Redesigning a minibinder for a Micrarchaeota prolyl isomerase

The target was a peptidyl-prolyl cis-trans isomerase from unclassified Candidatus Micrarchaeota, possibly a single domain of it.

Target sequence: MSDVVKVGNTVSVDYLGTLKDGTVFDTSIQAEAEKAALPERPTYEPLVFQVGSGQVIKGFDDAVIGMKVGDTKTVEIPSNQAYGEKRDDLLITVPLSQLEENNITAEVGLVLSTPNGLQGTILEVNQTDAKIDFNHPLAGQTLVFKITLKKIN

Starting minibinder: MVRPEEEYEIDEEIEKKIKEFLEKFEKKNEKRAKGKEAELFRKLAEAENPSERQIYLLQFINEVKEEGYSEELYEELVELFFNLFGVKELKQ

The two are predicted to dock like this:
Amino acid sequence: MSDVVKVGNTVSVDYLGTLKDGTVFDTSIQAEAEKAALPERPTYEPLVFQVGSGQVIKGFDDAVIGMKVGDTKTVEIPSNQAYGEKRDDLLITVPLSQLEENNITAEVGLVLSTPNGLQGTILEVNQTDAKIDFNHPLAGQTLVFKITLKKIN
Amino acid sequence: MVRPEEEYEIDEEIEKKIKEFLEKFEKKNEKRAKGKEAELFRKLAEAENPSERQIYLLQFINEVKEEGYSEELYEELVELFFNLFGVKELKQ
């Protein structure tokens, strides 16, 4: 049984992460990232992590258990095993004047951030207000991962 | 990103300003604040890291609006959030 992934093993995997509609949101593979126009990374290498340590989301961690080197597996990870459900209490309506004071011209799809890494996406803009969604970008999403086990280290 | 959230350092100036606002809010609204906004008030007052503080403040802003507090209070909280946490456009 030493040739299958178990909790406690450190593994190297390639992955392609998509939403249910096929939209790519993350990958370890440079060609896939370029094709999807993802933000550039300094390097593209297989993801290395210890299984069961909390270094990755739970659904991903669980999915690699039992894989053999060379296996490719596609899994759907529900939101409760990924980034959680979308919460309505993280949507706020903000006066356009507040955005202008912060040198922000409101536009649907514009992403805002704080220095601590919180991100908000403008969903709606009317004549006086903008509705901003401060949920994690992947909250509420079922994530589809194609995972290839490259190595058990 | 498959990785969990990162930890951030505590900002004492932000903590102080939040506490000053909460004291003002409590004195002005003590007889009214009994429901979810009171729970969020306590969570906000007790929050020790910036990520929790940001989330609880957002939730508090939302709950204050749902409970029908004044528009002026809502706008004050939004301004506090934007100024205190330095909300800005994410550059690509």
């Amino acid at each position: 049984m030493s040739d299958v992934v178990k909790v406690g093993n450190t593994v190297s995997v390639d992955y392609l992460g998509t939403l249910k509609d096929g939209t790519v949101f993350d990958t370890s593979i440079q060609a896939e990232a370029e094709k999807a126009a993802l933000p550039e990374r300094p390097t593209y290498e297989p993801l290395v992590f210890q299984v069961g340590s909390g270094q990755v989301i739970k659904g991903f961690d669980d999915a690699v258990i039992g894989m053999k080197v060379g296996d490719t597996k596609t899994v759907e990870i529900p939101s409760n095993q990924a980034y959680g459900e979308k919460r309505d209490d993280l949507l706020i309506t903000v006066p356009l004047s507040q955005l202008e004071e912060n040198n922000i011209t409101a536009e649907v799809g514009l992403v805002l951030s704080t220095p601590n890494g919180l991100q908000g996406t403008i969903l709606e803009v009317n004549q006086t207000d903008a509705k901003i969604d401060f949920n994690h970008p992947l909250a509420g999403q079922t994530l589809v991962f194609k995972i290839t086990l490259k190595k058990i280290n | 990103m498959v990785r969990p959230e990162e930890e951030y350092e505590i900002d004492e100036e932000i903590e102080k300003k939040i506490k000053e606002f909460l004291e003002k809010f409590e004195k002005k609204n003590e007889k009214r604040a009994k429901g979810k906004e009171a729970e969020l008030f306590r969570k906000l007052a007790e929050a020790e890291n910036p990520s929790e503080r940001q989330i609880y403040l957002l939730q508090f802003i939302n709950e204050v609006k749902e409970e029908g507090y004044s528009e002026e209070l809502y706008e004050e909280l939004v301004e506090l959030f934007f100024n205190l946490f330095g909300v800005k456009e994410l550059k690509q």

Nothing was measured at the bench, so every structure and outcome here is a model's prediction.

The first step changed the binder's asparagine 62 to valine and valine 78 to serine, for a large predicted loss. Asn62 had rested against the target's Asp89 and hydrogen-bonded to its Leu91 backbone, while Val78 lay against the target's Val94. The variant could not be placed reliably on the target. Valine's side chain cannot hydrogen-bond and serine offers little hydrophobic surface, so either may have hurt.

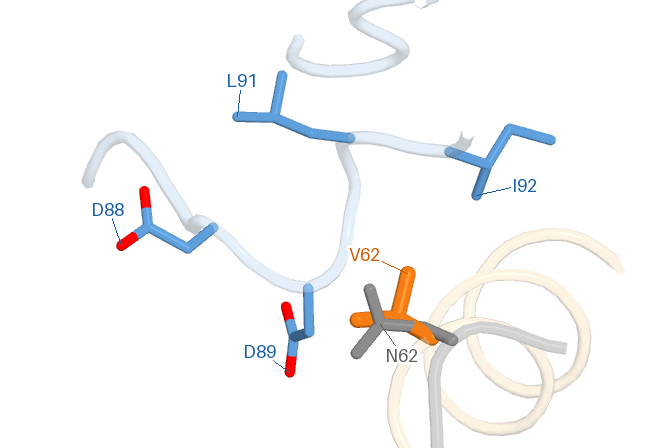
Asparagine 62 to valine near target Asp89 and Leu91, with the old side chain gray, the new one orange and target residues blue. Each close-up shows one of several predicted models, with close polar atoms joined by dashes; the text counts only contacts that most of the models share.

Changing glutamine 54 to tyrosine and leucine 58 to isoleucine, both in the binder's third helix, ranked lower than the parent, still the starting design. Gln54 had hydrogen-bonded to the target's Thr114 and touched its Leu118, whereas tyrosine bonded to its Asn116 instead. Isoleucine kept the target's Leu90 and Phe134 but lost Ile92, perhaps because its earlier branch fitted that hydrophobic patch less well.

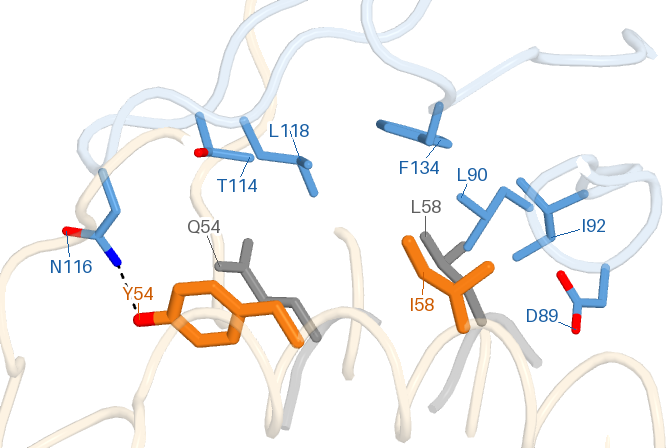
Glutamine 54 to tyrosine and leucine 58 to isoleucine, with target Leu90, Ile92, Thr114, Asn116 and Phe134.

Next came asparagine 62 to histidine with leucine 90 to tyrosine, a predicted gain. His62 kept the bond to the target's Leu91 backbone and added one to its Asp88 backbone. Tyr90, in the binder's tail, retained the backbone pairing with the target's Val111 and spread onto its Leu112 and Gln119. Extra hydrogen bonding or broader coverage of the strand could explain the gain. Both substitutions entered the new parent.

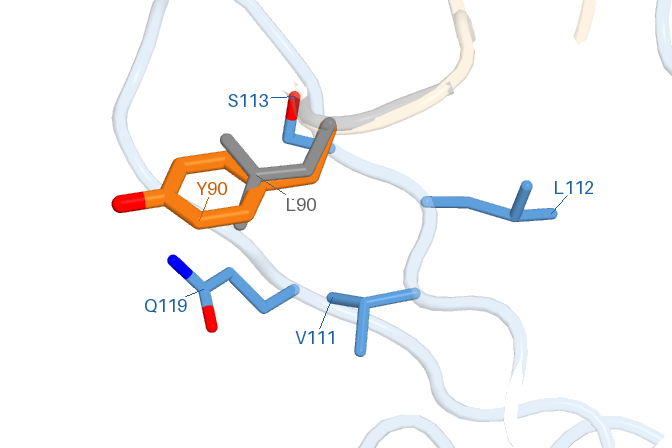
Leucine 90 to tyrosine beside target Val111, Leu112, Ser113 and Gln119.

Glutamate 75 to methionine with lysine 88 to glutamate left the ranking about level, and the parent stayed. Met75 settled onto the target's Pro95, which glutamate had only grazed. Binder residue 88 paired with the target's Ser113 backbone to backbone either way, which may be why reversing its charge was tolerated.

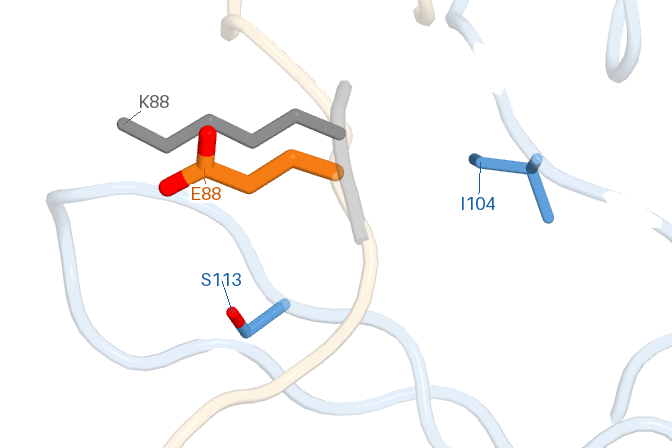
Lysine 88 to glutamate near target Ile104 and Ser113.

In the binder's fourth helix, tyrosine 74 to alanine and phenylalanine 82 to methionine produced a predicted loss. Tyr74 had lain against the target's Thr93 and hydrogen-bonded to its backbone, but alanine made no lasting contact. Phe82 had nestled among the target's Val94, Gln98, Leu99, Asn102 and Leu112, of which methionine kept only Val94. Both smaller side chains apparently left useful surface uncovered.

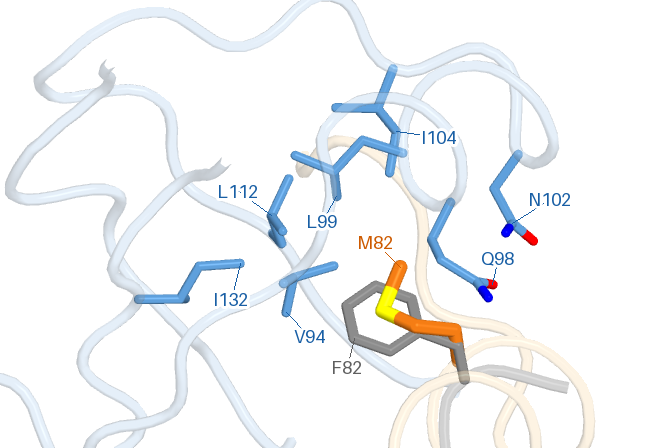
Phenylalanine 82 to methionine among target Val94, Gln98, Leu99, Asn102 and Leu112.

The following step changed tyrosine 74 to phenylalanine and phenylalanine 82 to tyrosine, and it ranked far lower. Without its hydroxyl, residue 74 lost the bond to the target's Thr93 and hardly reached it. Tyr82 held the target's Leu99 and Asn102 but left Val94, Gln98 and Leu112, and the binder's Ile61 came off the target's Ile92. A hydroxyl may be useful at 74 and awkward in the largely hydrophobic pocket around 82, though the effects were not separated.

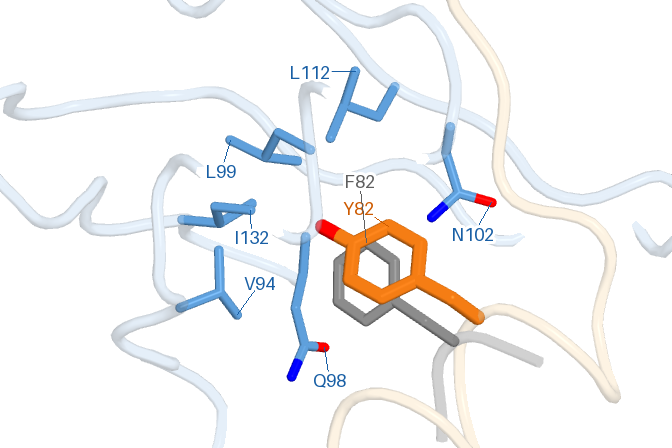
Phenylalanine 82 to tyrosine with target Val94, Leu99, Asn102 and Leu112.

A large predicted loss followed methionine 1 to asparagine with leucine 58 to histidine, and no dependable binding arrangement emerged. Met1 had no consistent contact in the parent, whereas Leu58 sat against the target's Leu90, Ile92 and Phe134. A polar ring in that greasy patch seemed the likelier cause.

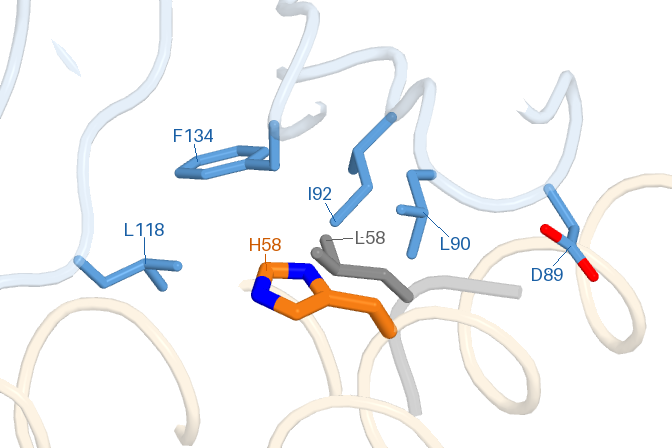
Leucine 58 to histidine facing target Leu90, Ile92 and Phe134.

With glutamine 54 to leucine and glutamate 89 to aspartate, the design ranked lower. Leu54 kept the target's Leu118 but gave up the hydrogen bond to Thr114 and contact with Asn116. Asp89 in the binder touched the target's Leu110 just as glutamate had, pointing tentatively to the missing polar group at 54. The binder's Phe82 also slipped off the target's Leu112.

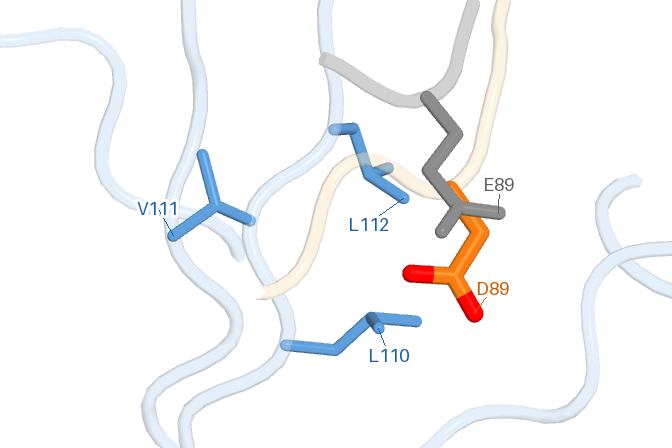
Glutamate 89 to aspartate beside target Leu110, Val111 and Leu112.

Proline 50 to asparagine with phenylalanine 82 to tryptophan made little predicted difference and was not kept. Binder residue 50 only skimmed the target's Asn116 in either form. Trp82 retained the target's Val94, Leu99 and Leu112, and traded its Asn102 contacts for a hydrogen bond to Gln98. The pocket seemed to accept a larger ring that preserved the hydrophobic contacts.

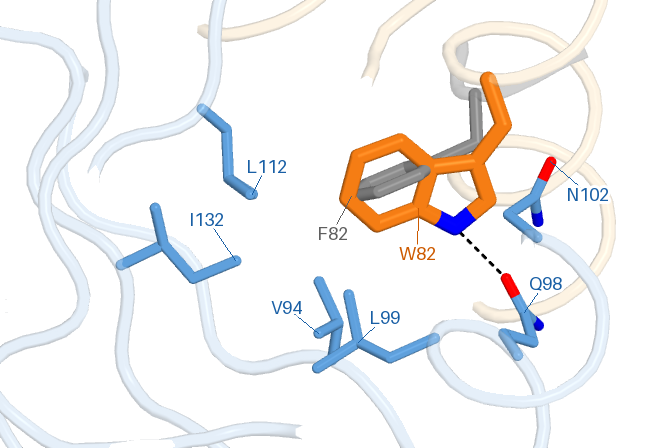
Phenylalanine 82 to tryptophan among target Val94, Gln98, Leu99 and Leu112.

The ranking also held steady for glutamate 63 to glutamine with valine 87 to phenylalanine, leaving the parent in place. Binder residue 63 stayed clear of the target. Phe87 reached beyond the target's Leu112 to Thr114, Leu118 and Phe134, but backbone bonds to its Asn102 disappeared, and the binder's Gln54 switched its hydrogen bond from Thr114 to Asn116. Gains and losses may have cancelled.

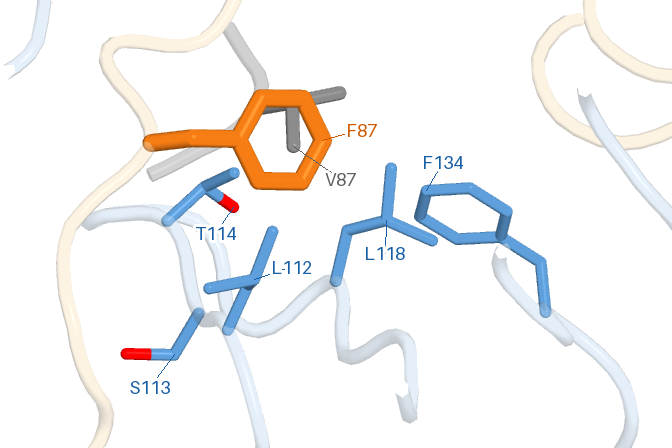
Valine 87 to phenylalanine with target Leu112, Thr114, Leu118 and Phe134.

Proline 4 to tyrosine with proline 50 to valine ranked higher. In the parent, Pro4 had no stable contact. Tyr4 lay against the target's Gly54, Val56 and Ile57 and formed a backbone hydrogen bond with Gln55, and the binder's neighboring Arg3 bonded to the target's Val48 backbone. Replacing proline frees a backbone NH, which, along with the new ring, may have anchored this loop. Val50 remained at the fringe, but it could have contributed indirectly, since the binder's Ser51 and Gln54 gained hydrogen bonds to the target's Asn116. Both substitutions were carried forward.

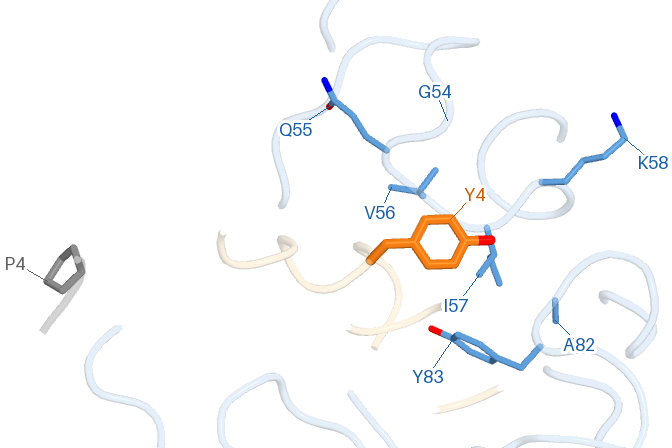
Proline 4 to tyrosine near target Gly54, Gln55, Val56 and Ile57, with the old binder overlaid on the new pose.

Against this new parent, glutamine 54 to leucine with glutamate 89 to lysine gave a predicted loss. Leu54 touched the target's Thr114 and Leu118 but could not replace glutamine's hydrogen bonds to Thr114 and Asn116. Lys89 kept the target's Leu110 and added Ile104, while the binder's Gln59 lost its bond to the target's Asp89. Leucine at 54 was again a suspect, though residue 89 had changed with it both times.

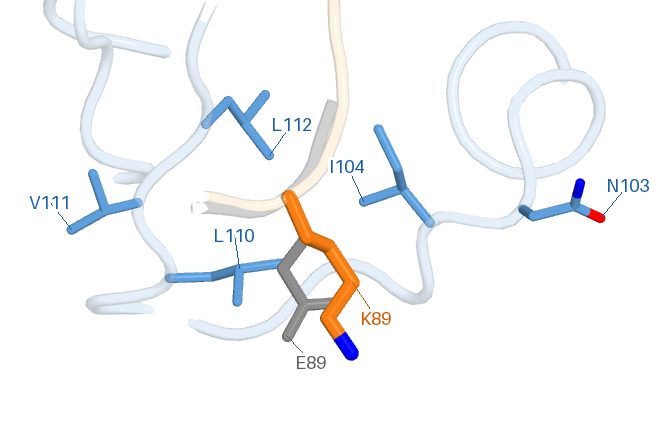
Glutamate 89 to lysine near target Ile104 and Leu110.

Glutamate 5 to leucine with glutamate 79 to lysine brought no clear change in rank and was set aside. Leu5 found new contacts with the target's Gly117 and Leu118, and Lys79 turned a like-charge encounter with its Glu101 into a salt bridge. However, the binder's Tyr4 and Ser51 lost their bonds to the target's Gln55 and Asn116, possibly offsetting any benefit.

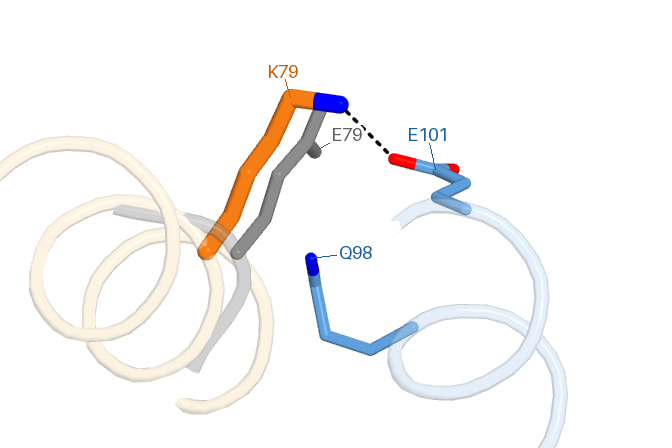
Glutamate 79 to lysine beside target Gln98 and Glu101.

Valine 2 to alanine with glutamine 92 to asparagine was likewise predicted to be neutral, so the parent remained. Ala2 lost the target's Tyr15, Leu47 and Val56 but kept Phe60, Phe145 and the backbone bond to Ile57. At the binder's far end, Asn92 moved closer to the target's Pro39. The contacts did not readily explain why shedding so much hydrophobic packing cost so little.

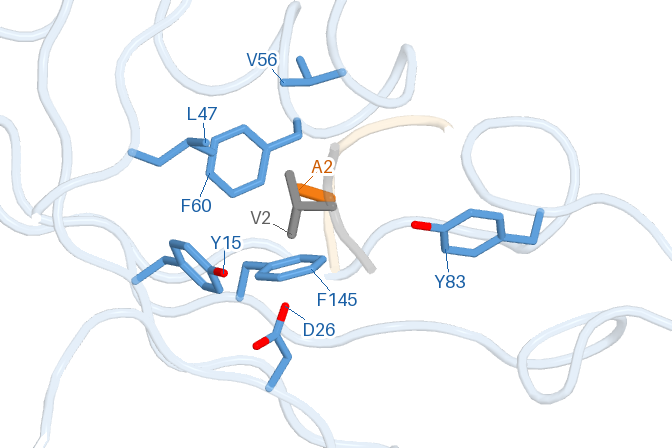
Valine 2 to alanine among target Tyr15, Leu47, Val56, Phe60 and Phe145.

After glutamine 54 to glutamate and glutamine 59 to leucine, the design ranked alongside the parent and did not replace it. Glu54 preserved the hydrogen bonds to the target's Thr114 and Asn116, consistent with a preference for a polar group of glutamine's reach. Leu59 gave up the bond to the target's Asp89 but still touched it and Leu90, and added Arg87.

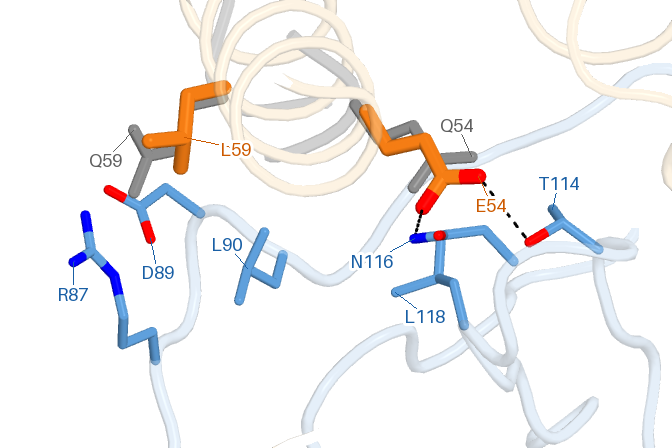
Glutamine 54 to glutamate and glutamine 59 to leucine, with target Arg87, Asp89, Leu90, Thr114 and Asn116.

Valine 50 to phenylalanine with histidine 62 to glutamine ranked lower. Phe50 made fuller contact with the target's Asn116. Gln62 stayed against the target's Asp89 but lost histidine's bond to the Asp88 backbone, and the binder's Ile61 left the target's Ile92. Polarity alone may not suffice at 62 without the geometry to reach the target's backbone.

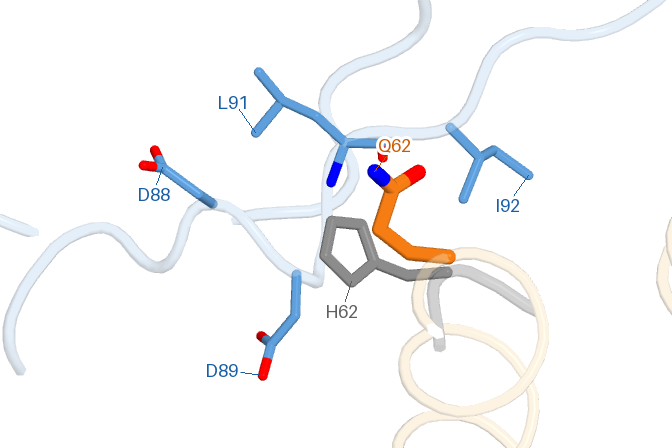
Histidine 62 to glutamine near target Asp88, Asp89, Leu91 and Ile92.

The best design combined proline 4 to tyrosine, proline 50 to valine, asparagine 62 to histidine and leucine 90 to tyrosine. It ranked far higher than the start, with a confidently predicted interface.

Best design: MVRYEEEYEIDEEIEKKIKEFLEKFEKKNEKRAKGKEAELFRKLAEAENVSERQIYLLQFIHEVKEEGYSEELYEELVELFFNLFGVKEYKQ

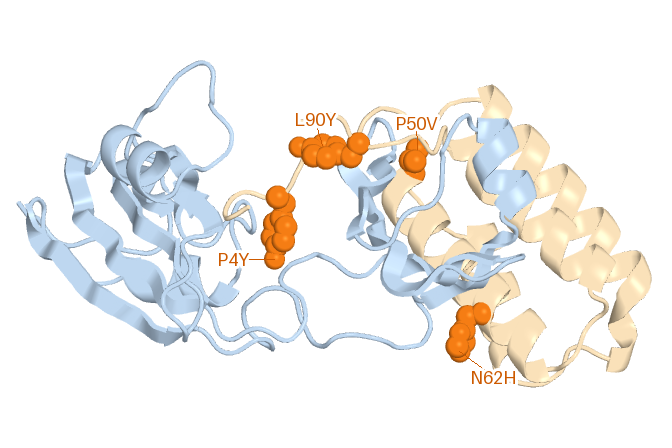
The final complex, with the target pale blue, the binder pale orange and side chains differing from the start as orange spheres.

Since substitutions came in pairs, preferences at single positions remain inferences. The predictions favored a hydrophobic center, with the binder's Leu58 against the target's Leu90, Ile92 and Phe134, Val78 against its Val94, and phenylalanine or tryptophan at 82 against its Val94, Leu99 and Leu112. Around that center they favored well-placed hydrogen bonds: glutamine or glutamate at 54 for the target's Thr114 and Asn116, histidine at 62 for its Asp88 backbone, and tyrosine at 74 for its Thr93 backbone. Near the binder's ends, Tyr4 and Tyr90 combined backbone pairing with ring packing, along the target's Gly54 to Ile57 and Val111 to Ser113 respectively.

The predictions argued against polar residues at binder positions 58 and 78, leucine or tyrosine at 54, valine or glutamine at 62, removing the hydroxyl at 74, and methionine or tyrosine at 82. Extra contacts alone, even a new salt bridge, did not ensure a predicted gain when existing hydrogen bonds were lost.